Q: The target is an HPr-rel-A system PqqD family peptide chaperone from the Telluria group: MASSWRLVPGQALLHRGWDDAFVLYNDLSGDTHLLSDGAMAMLIALRDGDVTPDELAAPEVAELLATLRQLDLIEPC

The starting antibody Fv, numbered sequentially along each chain: VH: EVQLQQSGPELVKPGASVKISCKTSGYKGKMRAMYWVKQSLGKSLEWIGGNFVDIDFTTYKQFFKGKATLTVDKSSSTAYMELRSLTSEDSAVYYCARPLYFVNGAMEFWGQGTSVTVSS VL: DIVMTQSQKFMSTSVGDRVSVTCKSSQNVNNYLAWYQQKPGQSPKALIYSGSKLASGVPDHFTGSGSGTDFTLTISNVQSADLAEYFCQQSLIRTSTFGGGTKLEIK

Structure prediction before any mutation:
Amino acid sequence: MASSWRLVPGQALLHRGWDDAFVLYNDLSGDTHLLSDGAMAMLIALRDGDVTPDELAAPEVAELLATLRQLDLIEPC
Amino acid sequence: EVQLQQSGPELVKPGASVKISCKTSGYKGKMRAMYWVKQSLGKSLEWIGGNFVDIDFTTYKQFFKGKATLTVDKSSSTAYMELRSLTSEDSAVYYCARPLYFVNGAMEFWGQGTSVTVSS
Amino acid sequence: DIVMTQSQKFMSTSVGDRVSVTCKSSQNVNNYLAWYQQKPGQSPKALIYSGSKLASGVPDHFTGSGSGTDFTLTISNVQSADLAEYFCQQSLIRTSTFGGGTKLEIK
């Protein structure tokens, strides 16, 4: 797992919240993703440079980061 | 050392409104979300809704839409819940609770609770 | 809504015993299951998240197990300080729901 992450450059994070989850449109790939609140919050925090190293290193977020990487929403830096 | 400090007990008449505060202290990171939970006497816990500060999003369980209003003052790290048009069925202890970072729904820290008693 | 059922409302035990508190969900919740302890007059305290992961500062005589629909909180060497009510919670969906609680009494 990379120790540092950033939002893939050019990601617009076009999203809309619903009762149970968020829907994100990835305008780079044309895919639509169903994201948890935590996933959407991580993307916004990475976009804004508002996530700490301790938060990224937390064991509970490792699977989340791997998932966001698999969806091409974040990349190692 | 993390504390969620809620405002004190409320004894109110039917039809009134109350506003409960929940202030975060002792936390190294930012307040990213706050959930609210109701516990009626002798009953389980009910999720009311939450503020998601980073994404400026507020959501409610359907039953509590129109009953509760959830707001956040980011500068003071204080969340608020207003309950309107109170009835005896609203008598309960109300908790604020912080979910784990970026994890779905588990509540790591809880306030001490605010007792609301609606008396006729 | 996902219904969380704790079939035993009361359990009585002795110091040193092993007890198991069960929780059943009406739907598969994967491992999005947390356990809380609430002592008399206090707010809930997180014990277990993600089905089996011990929350910070929680003694390791608490063990969470199960996945999907059937979950168990095991207290393996009951202490007098374990007198409390125990709740499960699903968090698979945002509108999370709690079990009805199990009150543990120490004889």

A: All structures and binding outcomes here are computed predictions, not measurements.

Q: What does VH F52->K do?

A: Predicted affinity is about the same. In CDR-H2, lysine keeps the ring's contact with target D37 and adds a salt bridge, perhaps offset by the cost of shedding water from the charges. The edit is not kept.

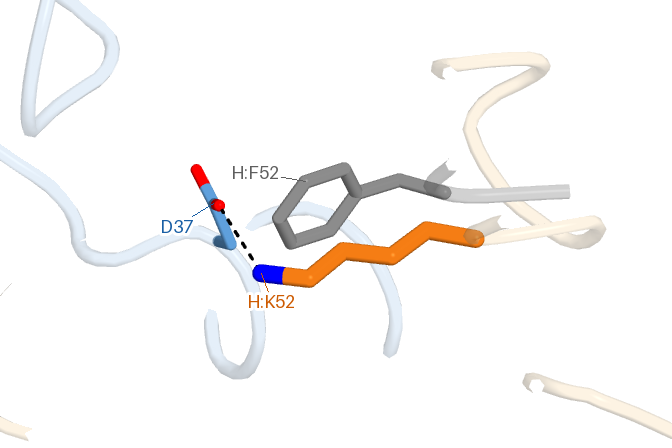
VH F52->K near target D37, with the old side chain gray, the new one orange and target residues blue. Throughout, dashed lines are the polar contacts of just the one model drawn; the text counts only contacts that most of the models share.

Q: And VH I55->L, in the same loop?

A: Computed binding holds level. Leucine still lies against target F22, M40 and A41, though it loses I44. This greasy patch seems to accept either shape, and isoleucine stays.

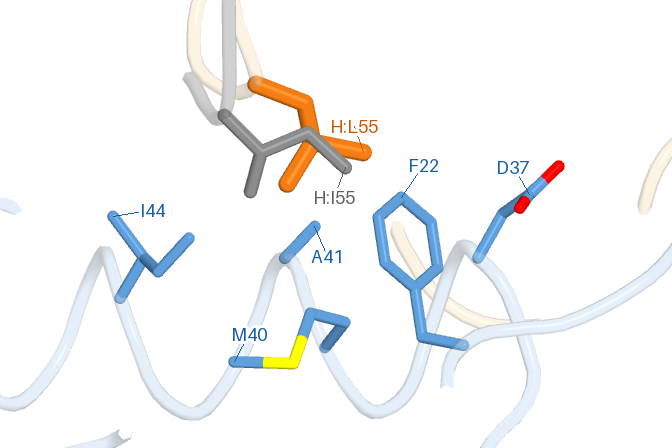
VH I55->L with target F22, D37, M40, A41 and I44.

Q: What about VH R32->E, in CDR-H1?

A: Predicted affinity decreases sharply, and no reliable pose emerges. Arginine hydrogen-bonds to the backbone of target D50 and pairs with target E55. Glutamate can do neither and would probably repel both acids.

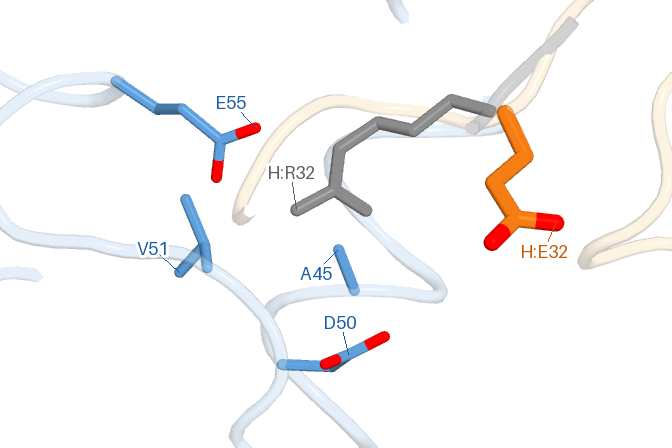
VH R32->E, laid onto the earlier design's pose, with target A45, D50, V51 and E55.

Q: How does VH F52->H/F57->L fare?

A: Predicted binding hardly moves. Both new side chains only graze target D37, and VH 57 leaves target F22. Contacts gained elsewhere, including VH I55 with target D37, may compensate. Neither edit is kept.

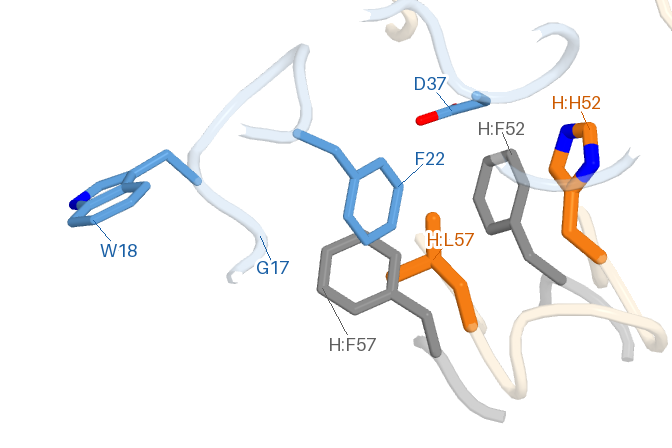
VH F52->H/F57->L with target G17, W18, F22 and D37.

Q: What happens with the framework edit VL Y49->L?

A: Predicted affinity increases, making this the best design so far. Tyrosine rests against target E60, whereas leucine has no consistent target contact. Removing the ring may give that acid room, but the contacts do not explain the gain.

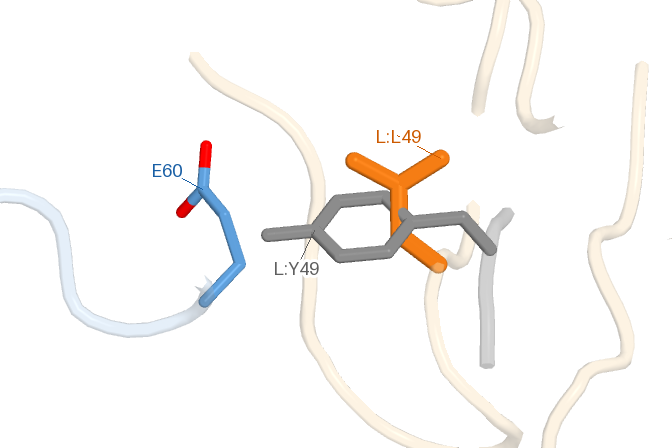
VL Y49->L beside target E60.

Q: On that background, what does VH R32->V/VL T95->I do?

A: Computed binding goes down. Valine gives up arginine's bonds to target D50 and E55, and VH K30 loses its salt bridge to target D50 too. VL 95 stays peripheral, brushing target D20 and now D19. Given the glutamate result, losing arginine is the likelier cause, though the edits are not separated.

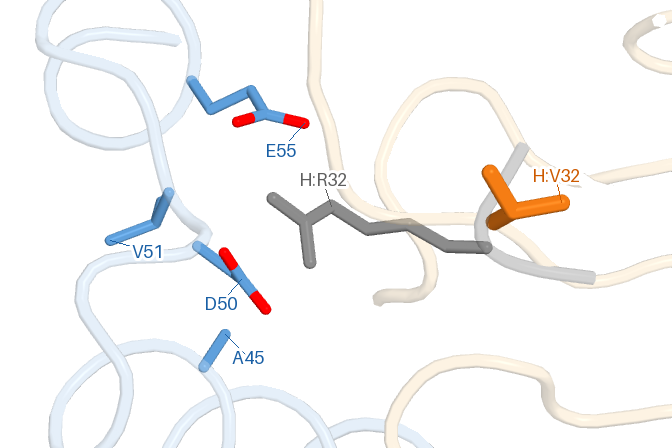
VH R32->V with target A45, D50, V51 and E55.

Q: And VH F102->Y, in CDR-H3?

A: Predicted binding is weaker. Phenylalanine nestles among target A41, M42, A45, V51 and E55, and tyrosine keeps all but V51. Its hydroxyl probably suits this mostly nonpolar site poorly.

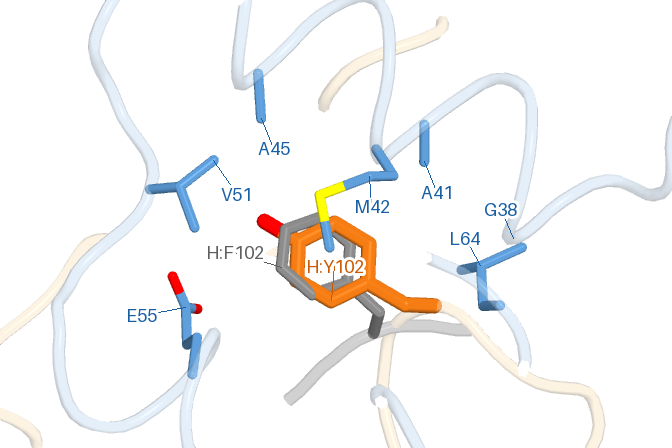
VH F102->Y with target G38, A41, M42, A45, V51, E55 and L64.

Q: What comes of VH N104->F, further along that loop?

A: Predicted affinity is higher, and this becomes the best design so far. Asparagine has no lasting target contact, but phenylalanine covers target D37, G38 and A41. The small glycine and alanine likely leave room for a flat ring to lie against the helix.

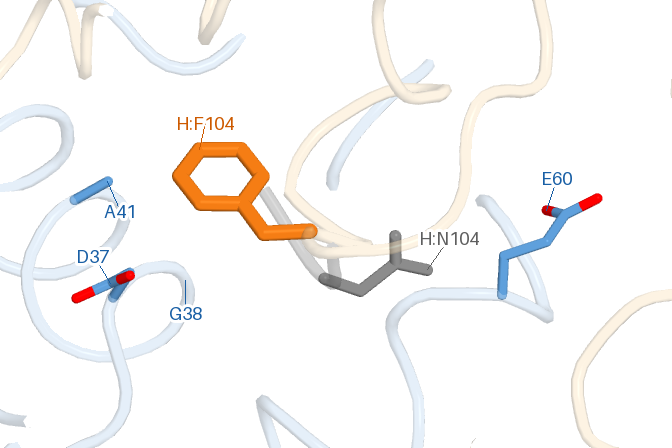
VH N104->F with target D37, G38, A41 and E60.

Q: How about VH D54->I/V103->R?

A: Computed binding is essentially unchanged. In CDR-H2, isoleucine removes a negative charge near target D50 and adds contact with target A45. Arginine keeps valine's contact with target E60 and forms a salt bridge there. Both look favorable, so the contacts leave the flat result unexplained. Neither is kept.

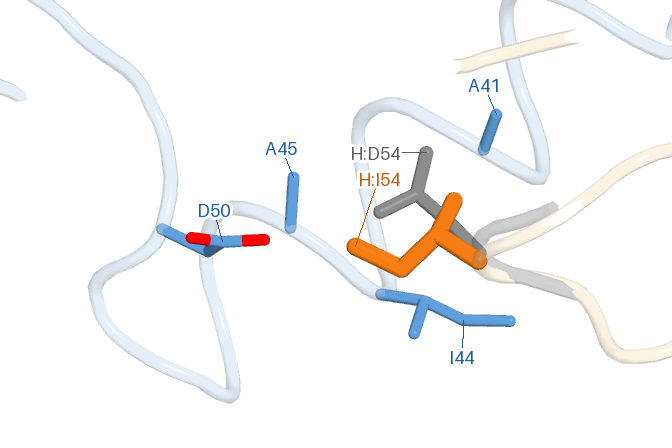
VH D54->I with target A41, I44, A45 and D50.

Q: What does VL R94->K do in CDR-L3?

A: Predicted affinity decreases. Arginine hydrogen-bonds to the backbone of target W18 and D19 and pairs with target D37. Lysine loses the W18 bond, and the pose shifts, pulling VH V103 off target E60. Charge alone seems insufficient, as arginine's broad tip can span more partners.

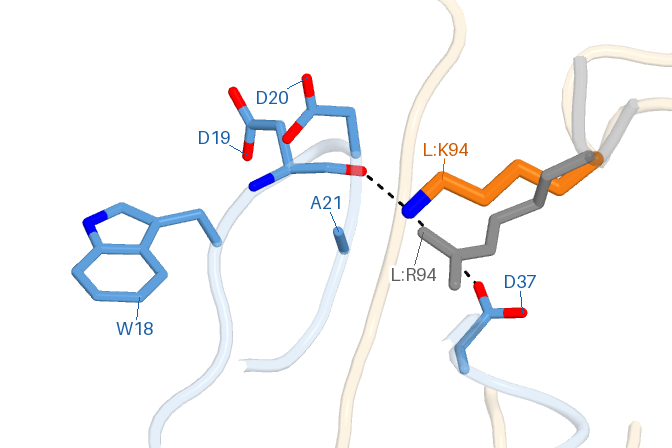
VL R94->K, with the old binder laid onto the new pose, near target W18, D19, D20, A21 and D37.

Q: And VH K30->M/F104->L?

A: Predicted binding is much weaker. In CDR-H1, methionine forfeits lysine's salt bridge and backbone hydrogen bond to target D50, and VH R32 also loses its salt bridge to that acid. Leucine retains target D37 and G38 but misses A41. Either edit, or both, could be responsible.

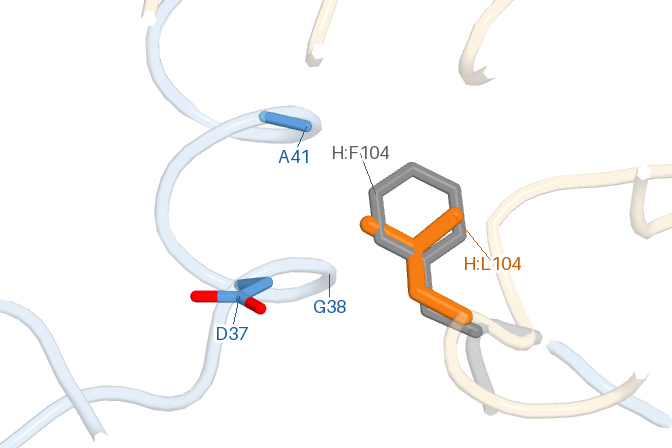
VH F104->L with target D37, G38 and A41.

Q: What about VH D54->P/F104->Y?

A: Computed binding goes down. Proline still meets target A41 and I44, and tyrosine covers the same residues as phenylalanine. However, VH F52 leaves target D37 and VH F57 leaves target F22. Proline may distort CDR-H2, though a cost from tyrosine's hydroxyl cannot be excluded.

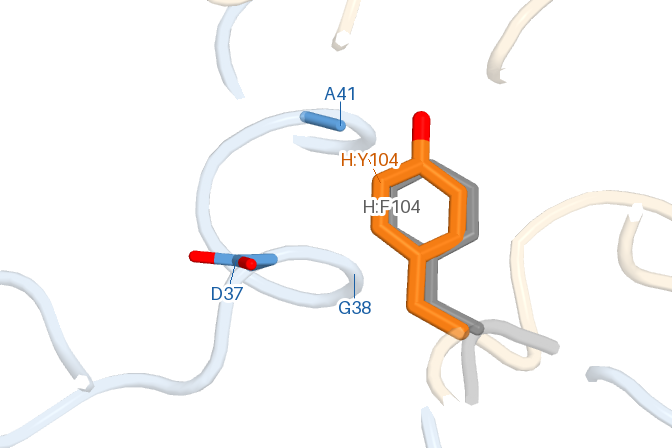
VH F104->Y with target D37, G38 and A41.

Q: How does VH Y101->G/VL K53->R fare?

A: Predicted affinity increases, so both edits join the best design so far. Glycine trades tyrosine's contact with target E55 and A58 for a faint touch on E55. In CDR-L2, arginine forms a salt bridge with target E60, which lysine does not steadily reach. That bridge or a more flexible CDR-H3 could explain the gain.

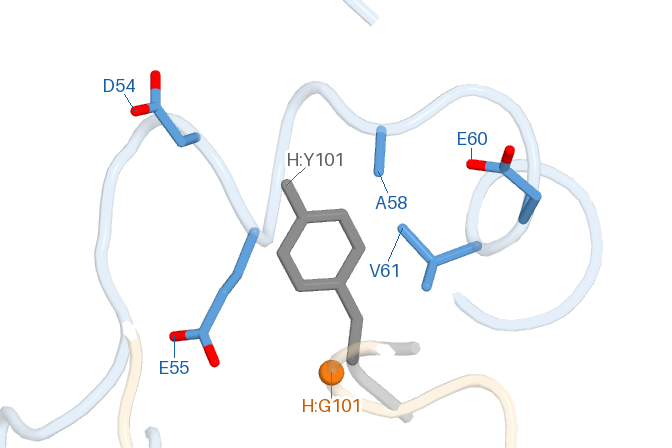
VH Y101->G with target D54, E55, A58, E60 and V61.

Q: What follows from VH F102->I/VL R94->P?

A: Predicted affinity is far lower. Of the ring's contacts, isoleucine keeps only target M42. Proline touches target D20 and D37 but cannot supply arginine's hydrogen bonds or salt bridge. Both positions are sensitive to milder single edits, so both probably contribute.

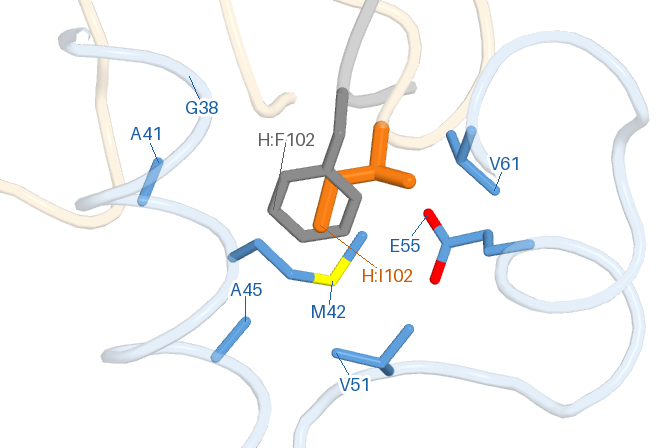
VH F102->I with target G38, A41, M42, A45, V51, E55 and V61.

Q: And VH F104->G/VL R53->K?

A: Computed binding goes down steeply. Glycine leaves target D37, G38 and A41 without the ring's cover, while lysine makes less contact with target E60 but keeps the salt bridge. The missing ring is the likelier cause, given its earlier benefit as a single edit.

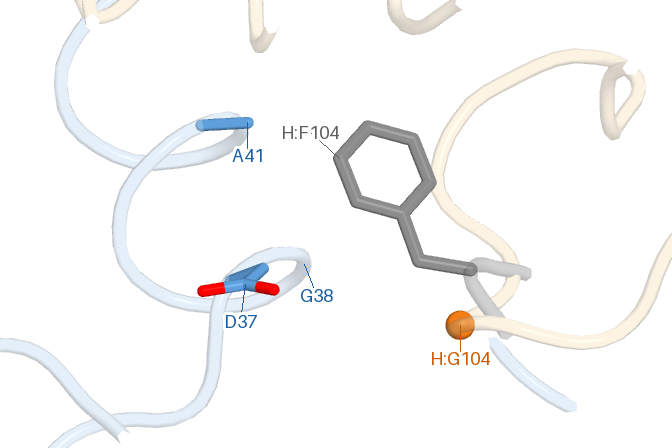
VH F104->G with target D37, G38 and A41.

Q: What does VH D54->V do?

A: Predicted affinity stays about level, and aspartate remains. Valine keeps target A41 and I44, adds A45 and removes the like charge near target D50. As the isoleucine design also suggests, that repulsion seems to cost little.

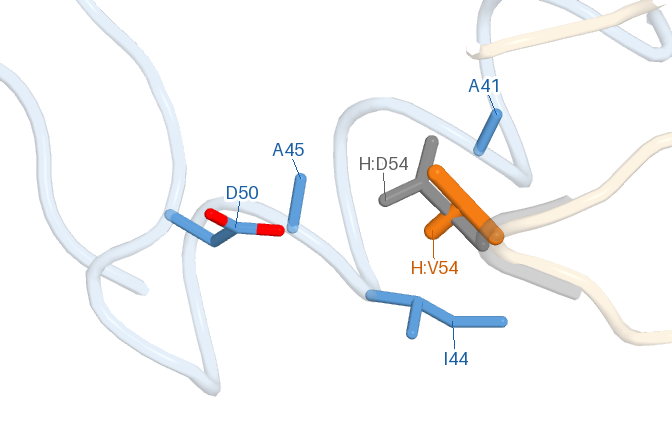
VH D54->V with target A41, I44, A45 and D50.

Q: Which design is best overall?

A: The one carrying VH Y101->G/N104->F and VL Y49->L/K53->R. Its predicted binding is far stronger than the starting antibody's, with moderate confidence in the modelled interface.

Its sequence: VH: EVQLQQSGPELVKPGASVKISCKTSGYKGKMRAMYWVKQSLGKSLEWIGGNFVDIDFTTYKQFFKGKATLTVDKSSSTAYMELRSLTSEDSAVYYCARPLGFVFGAMEFWGQGTSVTVSS VL: DIVMTQSQKFMSTSVGDRVSVTCKSSQNVNNYLAWYQQKPGQSPKALILSGSRLASGVPDHFTGSGSGTDFTLTISNVQSADLAEYFCQQSLIRTSTFGGGTKLEIK

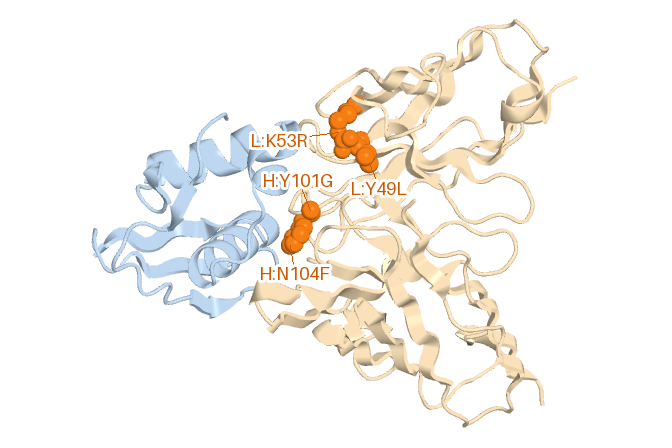
The final complex, target pale blue and binder pale orange, with side chains that differ from the start as orange spheres.

Q: What does this target want from a binder?

A: The predictions favor nonpolar rings on its central helix, with positive charges at the surrounding acids. Phenylalanine suits VH 102, against target A41, M42, A45 and V51, and VH 104, over target G38 and A41. Arginine suits VH 32, facing target D50 and E55, and VL 94, joining target D37 to the W18 and D19 backbone. VH K30 at target D50 and VL R53 at target E60 also look useful, though neither is tested alone. Leucine is preferred to tyrosine at VL 49.

CDR-H2 is more forgiving, accepting isoleucine or leucine at VH 55 against target F22, M40 and A41. The predictions argue against an acid at VH 32, a hydroxyl on the VH 102 ring, lysine at VL 94 and probably shrinking either CDR-H3 phenylalanine. An extra salt bridge does not by itself ensure higher predicted affinity.